# Nanobody mutations at the surface of a bacterial M23 peptidase domain

The nanobody covers a patch of strands and adjoining loops on its target, a bacterial peptidase M23 domain-containing protein. The strands carry hydrophobic side chains alongside basic ones, while the loops present both acidic and basic groups. All structures and outcomes here are computed predictions, not measurements.

Target sequence: MPYSTAEGGNKGIDISAARGTPIYAAGAGKVVYVGNQLRGYGNLIMIKHNEDYITAYAHNDTLLVNNGQSVKAGQKIATMGSTDADSVRLHFQIRYRATAIDPLRYLPPQGSKPKC

Starting nanobody: QVQLVESGGGLVQAGGSLRLSCAASGSTSTISITGWYRQAPGKQRELVAAITSGGGTNYADSVKGRFTISRGNAKNTVYLQMNSLSVEDTAVYYCAATHFLIEIVITNEGFWSFWGQGTQVTVSS

A model of the two together, with the target as the first chain:
Amino acid sequence: MPYSTAEGGNKGIDISAARGTPIYAAGAGKVVYVGNQLRGYGNLIMIKHNEDYITAYAHNDTLLVNNGQSVKAGQKIATMGSTDADSVRLHFQIRYRATAIDPLRYLPPQGSKPKC
Amino acid sequence: QVQLVESGGGLVQAGGSLRLSCAASGSTSTISITGWYRQAPGKQRELVAAITSGGGTNYADSVKGRFTISRGNAKNTVYLQMNSLSVEDTAVYYCAATHFLIEIVITNEGFWSFWGQGTQVTVSS
């Protein structure tokens, strides 16, 4: 599902694949949230990359990182699942400060791999 | 760049009140959330209150009903009004701020980008 700025629109992108597909960090950073407290996101990871950018990874089955952990770009952080979702997928957001932005403008062609 | 300076700490009798101030300077228009942490001796810092630029507030259970966070619209200043203080409120209080706006309360210290130097609050019995 593509990104949309419309009210109620998609705040990121959705990528479908088999359950258990590895999920990789889009860039180096520090994990600032791991949990399921945000309704509709399921098992969620958020990684702070710098003072301006956070990435979010939703609907995971298995979480492989903990709050406060440092990660490298391309590190496996989770497996794809369907938590709080109607199908198996990754929901991925890039947040610039207070705003979710279109991830396709900032990612390499294969999705969640970092691009600087 | 954002700089934060706390003031208003001091010695107060149990049952009393204090108002802390956090004055922000620099690129303050880009701040999304300002919060107050406290750290008692030998304890980890804990988030006690936060306020968004839109005015939404959140409080730790230990301070609900006693503490109020607010913002002065014209002065880039955030206040923490602390009422009904007890000895358990004795701590260094830190102001913190971030550009990020997230729908849930993030207590992880790594989330916050800017920190003040702290102001001591001591509650005597």
């Amino acid at each position: 599902m593509p990104y949309s700025t419309a009210e109620g629109g998609n705040k990121g992108i959705d990528i479908s694949a088999a359950r258990g597909t590895p999920i990789y960090a889009a860039g180096a950073g520090k994990v600032v949230y791991v949990g399921n407290q945000l309704r509709g996101y399921g098992n969620l990871i958020m990684i702070k990359h710098n003072e301006d950018y956070i990435t979010a990874y939703a609907h995971n089955d298995t979480l492989l990182v903990n709050n406060g952990q440092s990660v490298k770009a391309g590190q496996k952080i989770a497996t794809m699942g369907s938590t709080d979702a109607d199908s198996v997928r990754l929901h991925f957001q890039i947040r610039y400060r207070a705003t979710a932005i279109d991830p396709l403008r900032y990612l390499p062609p294969q999705g969640s791999k970092p691009k600087c | 760049q954002v700089q934060l300076v706390e003031s208003g700490g001091g010695l107060v009798q149990a049952g009393g009140s204090l108002r802390l101030s956090c004055a922000a300077s620099g690129s303050t228009s880009t701040i999304s959330i300002t919060g107050w942490y406290r750290q008692a001796p030998g304890k980890q810092r804990e988030l006690v209150a936060a306020i968004t630029s839109g005015g939404g507030t959140n409080y730790a259970d230990s301070v609900k009903g006693r503490f109020t966070i607010s913002r002065g619209n014209a002065k880039n200043t955030v206040y923490l009004q602390m009422n009904s203080l007890s000895v358990e409120d004795t701590a260094v209080y830190y102001c913190a701020a971030t550009h990020f706006l997230i729908e849930i309360v993030i207590t992880n210290e790594g989330f916050w980008s800017f920190w003040g130097q702290g102001t001591q609050v001591t509650v005597s019995s």

Numbering is sequential along each chain and follows no antibody scheme. Every mutation is in the binder, and each trial is compared with the parent, the best design up to that point.

## Trial 1: Phe100Leu/Ile102Tyr

In CDR3, Phe100 rests against target Lys48, Glu51, Asp52, Tyr53, Ile54 and Arg97, while Ile102 meets target Met46 and Arg95. In which direction, if any, does Phe100Leu/Ile102Tyr move predicted binding?

Result: Predicted binding deteriorates sharply, and the parent stays. No reliable bound arrangement emerges, so the lost ring at 100 and the added bulk at 102 both remain possible causes.

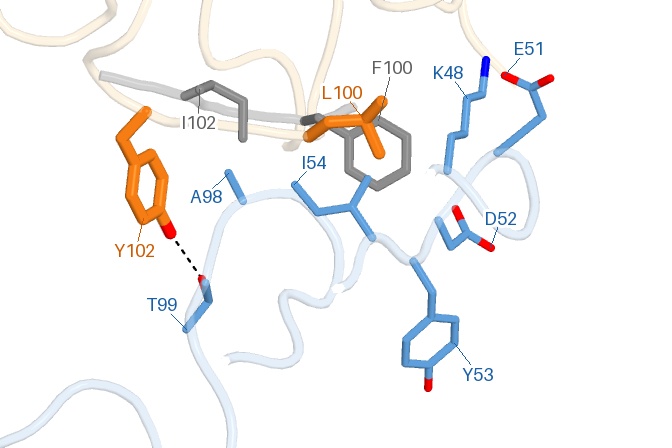
Phe100Leu/Ile102Tyr, with old side chains in gray, new ones in orange and target residues, including Lys48, Glu51 and Ile54, in blue. Each close-up shows one of several predicted models, with close polar atoms joined by dashes; the discussion ignores those that don't recur across predictions.

## Trial 2: Phe100His

Phe100 lies among largely polar target residues, including Lys48, Glu51, Asp52 and Arg97. Would swapping the parent for Phe100His improve modelled binding?

Result: Yes, a predicted improvement, and His100 is carried forward. It keeps most of the packing and hydrogen bonds to the target backbone at Asn50 and Glu51. Binder Trp112 gains a backbone hydrogen bond to target Lys48, though Ile102 leaves target Arg95. Histidine probably suits this site by combining a flat ring with polar atoms.

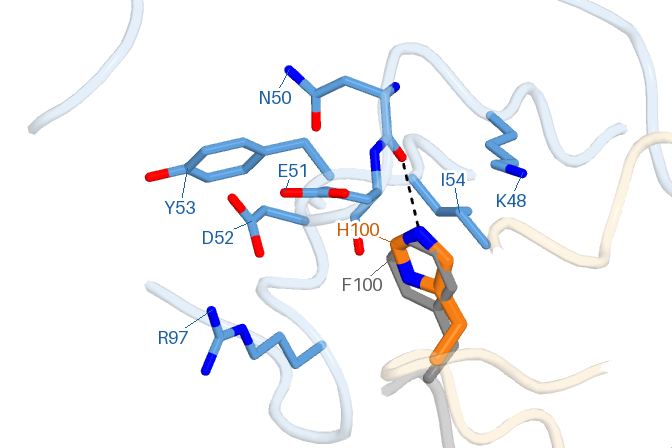
Phe100His beside target Lys48, Asn50 through Ile54, and Arg97.

## Trial 3: Ser113Arg

In the parent's CDR3, Ser113 hydrogen bonds to target Lys48 and touches target Glu51. Does Ser113Arg favor binding or disfavor it?

Result: It strongly disfavors predicted binding and is dropped. The variant cannot be placed on the target with confidence. Arginine may be too long for this spot, and it would bring positive charge near target Lys48.

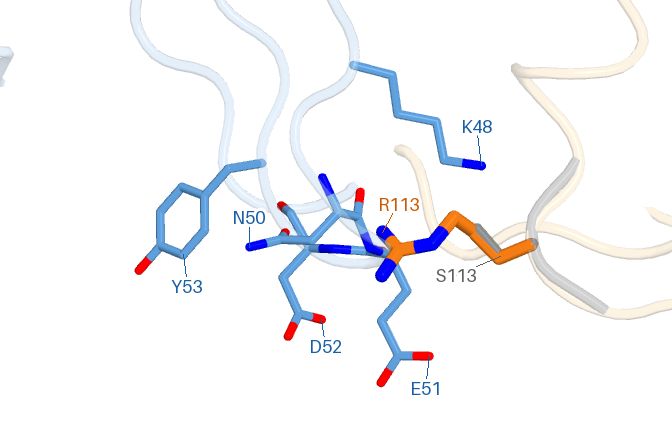
Ser113Arg overlaid on the parent's pose, near target Lys48, Asn50 and Glu51.

## Trial 4: His99Arg/Gly110Asn

Within CDR3, His99 contacts target Glu51 and Arg97, and the Gly110 backbone hydrogen bonds to target Lys48. Does His99Arg/Gly110Asn push affinity up or down?

Result: Up, by prediction, and both mutations are kept. Arg99 forms salt bridges with target Glu51 and Asp52, despite the like charge of target Arg97 nearby. Asn110 retains the backbone bond and reaches target Lys30. Binder Val105 replaces Ile106 against target Tyr33, and binder Glu103 loses its contact with target Leu38 and salt bridge with target Arg95. The new charge pairing plausibly helps, but neither mutation can be credited alone.

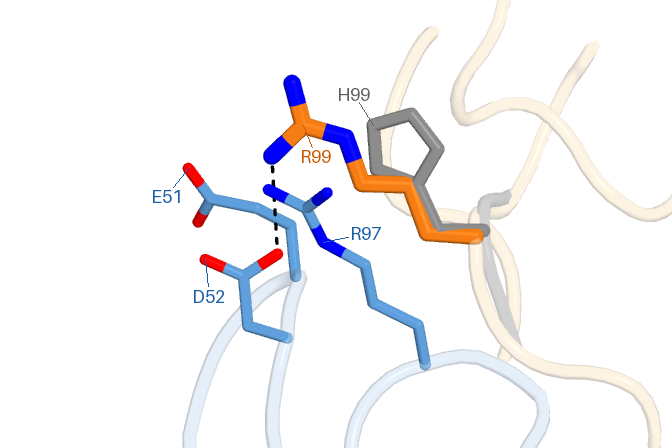
His99Arg with target Glu51, Asp52 and Arg97.

## Trial 5: Ser32Gly

The binder's Ser32, in CDR1, only grazes target Ala98. Which way, if either, does binding change with Ser32Gly?

Result: Computed binding deteriorates greatly, so serine stays. Gly32 has no consistent target contact, and CDR3 contacts shift: Ile102, Val105 and Trp112 lose interactions while Leu101, Glu103 and Asn108 gain them. This mixed exchange does not readily explain the drop, though glycine's flexibility might unsettle the loops.

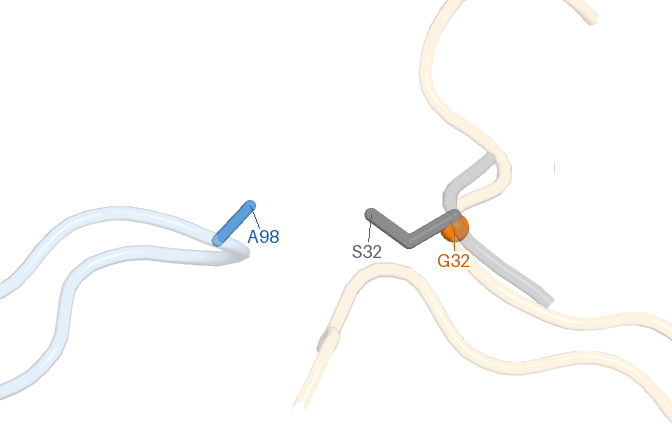
Ser32Gly next to target Ala98.

## Trial 6: Phe111Leu/Ser113Lys

In CDR3, Phe111 leans on target Ile54 and Ser113 on target Glu51. Both hydrogen bond to target Lys48, Phe111 through its backbone. Would Phe111Leu/Ser113Lys be an improvement on the parent?

Result: No, a major predicted setback, and neither mutation is kept. No convincing complex is modelled. Lysine may fit as poorly as arginine seems to at 113, but the loss of the ring at 111 could also contribute.

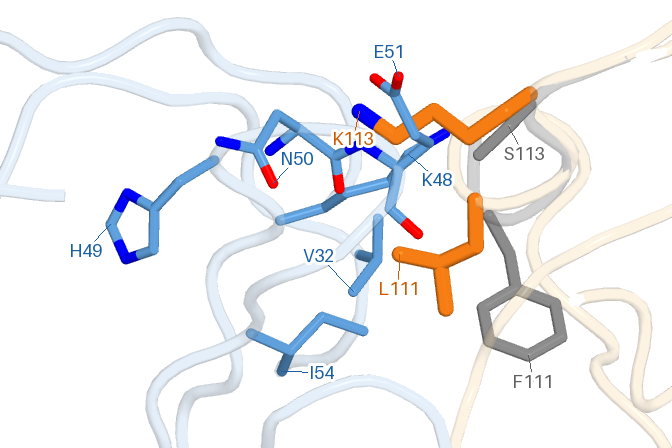
Phe111Leu/Ser113Lys superimposed on the parent's pose, with target Val32, Lys48, Glu51 and Ile54.

## Trial 7: Val105Leu

Val105, midway along CDR3, touches Tyr33 on a target strand. Is binding favored or disfavored by Val105Leu?

Result: Favored in the prediction, and Leu105 joins the parent. It contacts target Val32 and Met46 as well as Tyr33, and binder Asn108 gains a hydrogen bond to target Asn67. The longer side chain likely covers this hydrophobic patch more fully.

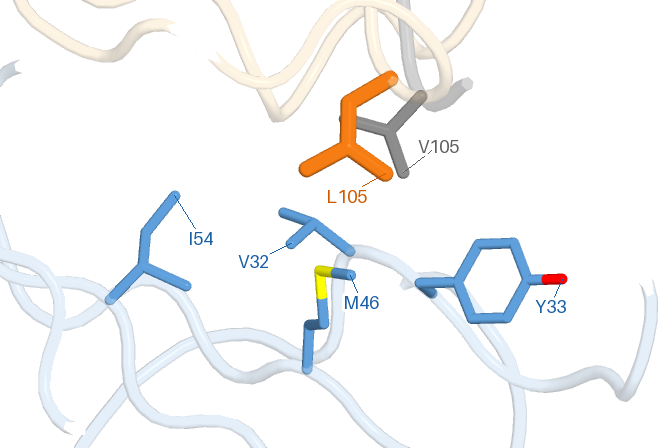
Val105Leu among target Val32, Tyr33, Met46 and Ile54.

## Trial 8: His100Asp

His100 hydrogen bonds to the target backbone at Asn50 and Glu51 and lies along target Glu51 through Ile54. Would you expect His100Asp to raise or lower affinity?

Result: Predicted affinity falls steeply, and histidine stays. Asp100 makes a salt bridge with target Lys48 and still touches Ile54, but histidine's other contacts vanish. So do the backbone bonds from binder Asn110 and Trp112 to that lysine, suggesting that aspartate competes with them for it.

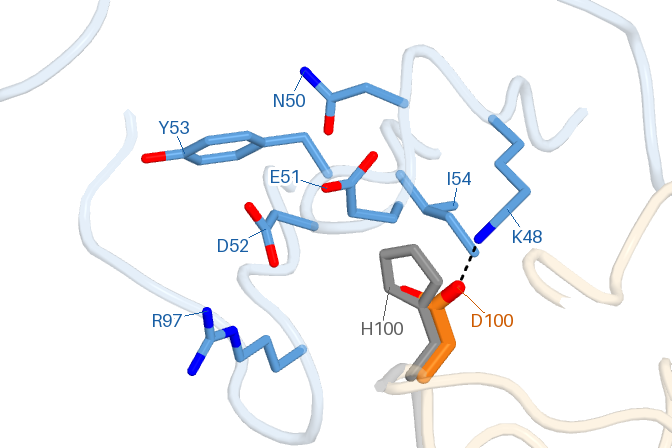
His100Asp with target Lys48, Asn50 through Ile54, and Arg97.

## Trial 9: Arg99Ser

Arg99 pairs with target Glu51 and Asp52 while sitting against target Arg97. What is the direction of any change in binding for Arg99Ser?

Result: Modelled binding deteriorates, and arginine is retained. Ser99 hydrogen bonds to the target backbone at Glu51 and Ala98, and binder His100 trades its bond to target Asn50 for one to the backbone of target Arg97. These bonds apparently fail to make up for the salt bridges.

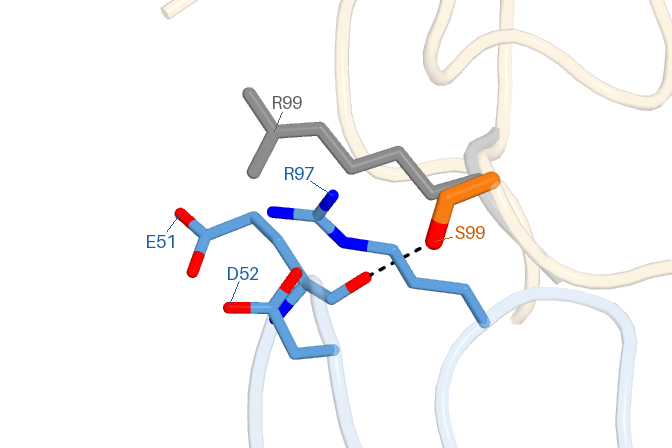
Arg99Ser near target Glu51, Asp52 and Arg97.

## Trial 10: Leu101Ile

Leu101 in CDR3 sits against target Ala98. Would replacing the parent with Leu101Ile improve binding?

Result: No, a predicted setback, so leucine remains. Ile101 touches the same alanine, leaving the difference unexplained by contacts. Branching closer to the backbone may suit the loop less well.

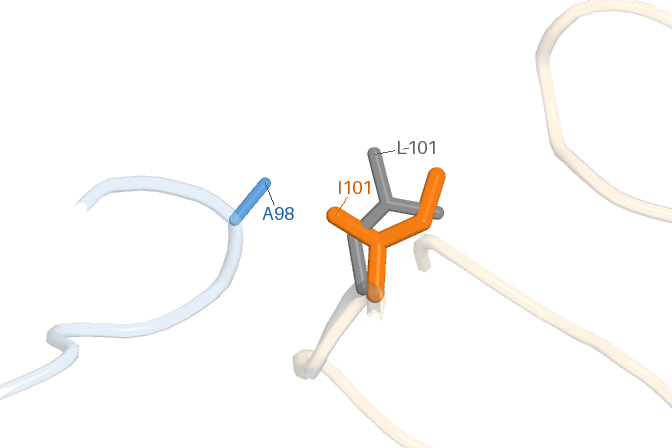
Leu101Ile beside target Ala98.

## Trial 11: Leu105Thr/Phe111Glu

Leu105 covers target Val32, Tyr33 and Met46. Phe111 meets target Ile54, and its backbone bonds to target Lys48. Does Leu105Thr/Phe111Glu work for or against binding?

Result: Heavily against predicted binding, and the parent stands. The variant finds no dependable position on the target. Both mutations would put polar groups against hydrophobic surface, a likely cost, although their effects cannot be separated.

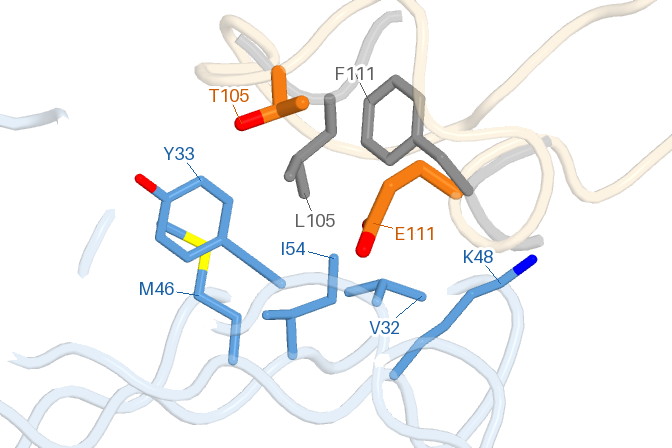
Leu105Thr/Phe111Glu placed on the parent's pose, with target Val32, Tyr33, Met46, Lys48 and Ile54.

## Trial 12: Arg99Glu/Ile104Leu

Arg99 forms salt bridges with target Glu51 and Asp52, and Ile104, further along CDR3, contacts target Tyr33 and Leu38. In your view, does Arg99Glu/Ile104Leu send affinity up or down?

Result: Far down, as computed, and both mutations are discarded. The bound geometry is uncertain. Repulsion between Glu99 and the target's acidic loop is a reasonable guess, but Leu104 is not tested alone.

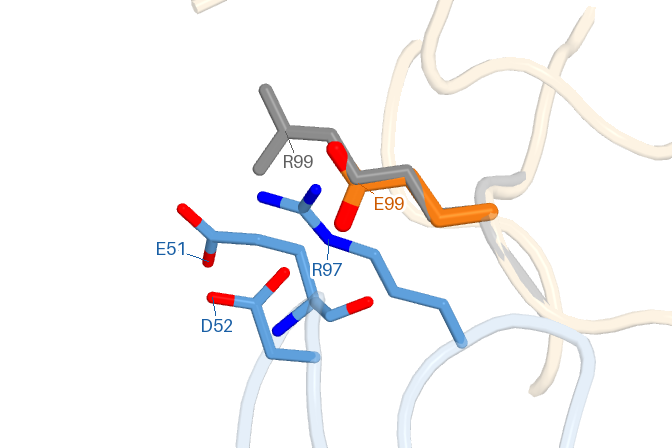
Arg99Glu with target Glu51, Asp52 and Arg97.

## Trial 13: Ser113Asn

Ser113 sits by target Glu51 and hydrogen bonds to target Lys48. How, if at all, does binding shift with Ser113Asn?

Result: Predicted binding deteriorates severely, and serine is kept. Asn113 still touches the glutamate but lacks the bond to the lysine. Together with Ser113Arg, this suggests that the site needs serine's small size and hydroxyl geometry, beyond simple polarity.

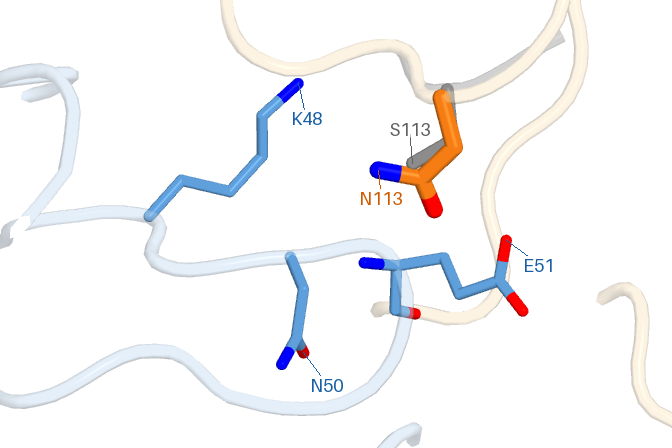
Ser113Asn next to target Lys48, Asn50 and Glu51.

## Trial 14: Leu105Arg/Asn110Asp

Leu105 lies on target Val32, Tyr33 and Met46. Asn110 touches target Lys30 and bonds through its backbone to target Lys48. Would Leu105Arg/Asn110Asp bind better than the parent?

Result: No, a large predicted setback, leaving the parent unchanged. There is no trustworthy complex to inspect. Burying arginine in a hydrophobic patch would probably be costly, though Asp110 may share responsibility.

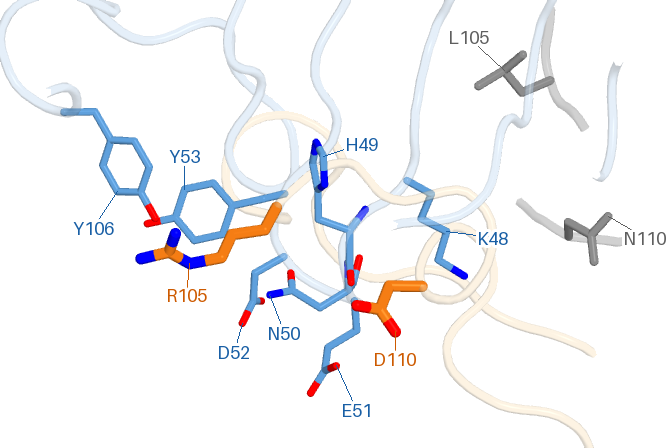
Leu105Arg/Asn110Asp overlaid on the parent's pose, with target Lys48 through Tyr53 and Tyr106.

## Trial 15: Phe111Trp

Phe111 rests on target Ile54, with its backbone bonded to target Lys48. Does Phe111Trp favor or disfavor binding?

Result: It strongly disfavors modelled binding and is not kept. Trp111 preserves the backbone bond but contacts target Val32 in place of Ile54, and binder Leu105 loses touch with target Met46. The larger ring seems to disturb the neighboring packing.

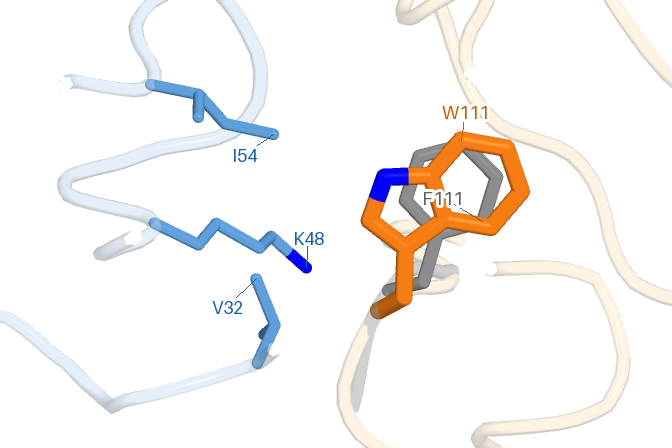
Phe111Trp among target Val32, Lys48 and Ile54.

## Trial 16: Phe114Leu

Phe114, at the end of CDR3, contacts target Glu51. Which way would you expect Phe114Leu to push affinity?

Result: Down, by prediction, so phenylalanine stays. Leu114 makes no lasting contact with the target, perhaps because it lacks the ring's reach and broad face.

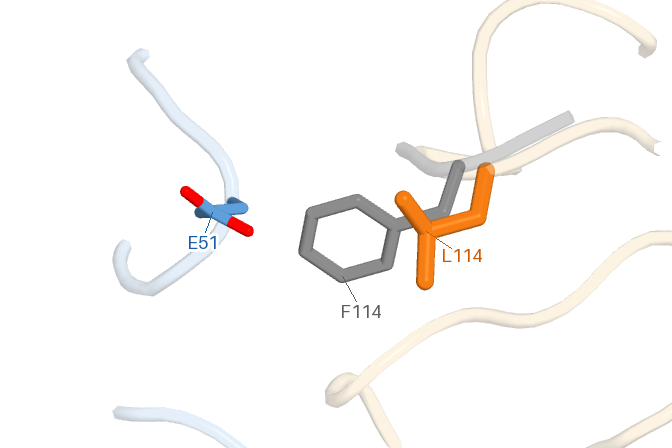
Phe114Leu near target Glu51.

## Trial 17: His100Thr

His100 lines target Glu51 through Ile54 and bonds to the target backbone at Asn50 and Glu51. In which direction, if any, does His100Thr change binding?

Result: Computed binding deteriorates sharply, and the parent is retained. Thr100 touches only target Ile54 and Arg97. Binder Arg99 stops packing against target Glu51, and binder Asn110 and Trp112 lose their backbone bonds to target Lys48. Since aspartate loses those bonds too, the missing ring may explain both results better than charge does.

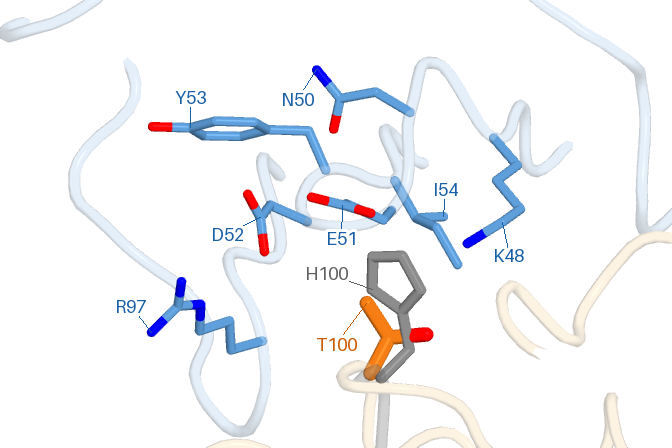
His100Thr beside target Lys48, Asn50 through Ile54, and Arg97.

## The final design

The best design carries His99Arg/Phe100His/Val105Leu/Gly110Asn, all in CDR3. It is predicted to bind far better than the start, with a confidently modelled interface.

Final nanobody: QVQLVESGGGLVQAGGSLRLSCAASGSTSTISITGWYRQAPGKQRELVAAITSGGGTNYADSVKGRFTISRGNAKNTVYLQMNSLSVEDTAVYYCAATRHLIEILITNENFWSFWGQGTQVTVSS

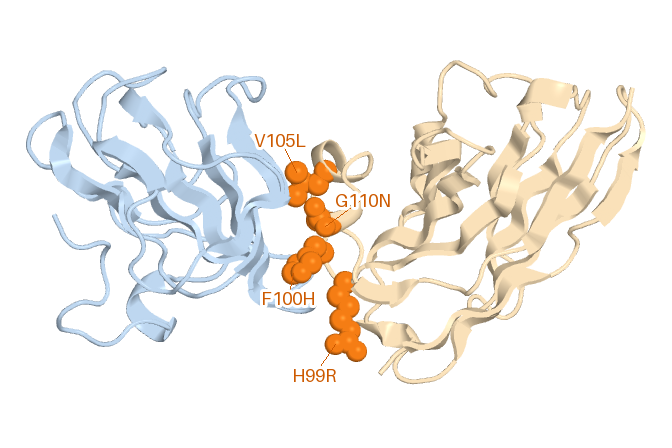
The whole final complex, with the target in pale blue, the binder in pale orange and side chains that differ from the start as orange spheres.

## What this target wants from a binder

Around the target's acidic Glu51 and Asp52, the predictions favor arginine at binder position 99 for salt bridges and histidine at 100 for ring packing and hydrogen bonds to the backbone. They also favor a small serine at 113 and an aromatic phenylalanine at 114. Target Lys48 appears to anchor CDR3, bonding to binder Ser113 and the backbone of binder residues 110 through 112.

Over target Val32, Tyr33, Met46 and Ile54, the predictions favor hydrophobic side chains of a particular size, leucine at binder position 105 and phenylalanine at 111, with binder Ile102 and Ile104 packing alongside. Binder Leu101 and Ser32 are also preferred to the replacements tried, for less evident reasons.

The predictions argue against short, ringless side chains at 100, larger ones at 113, tryptophan at 111 and glycine at 32. Negative charge at 99 and polar or charged groups at 105 and 111 also look unfavorable, though that evidence comes only from paired mutations.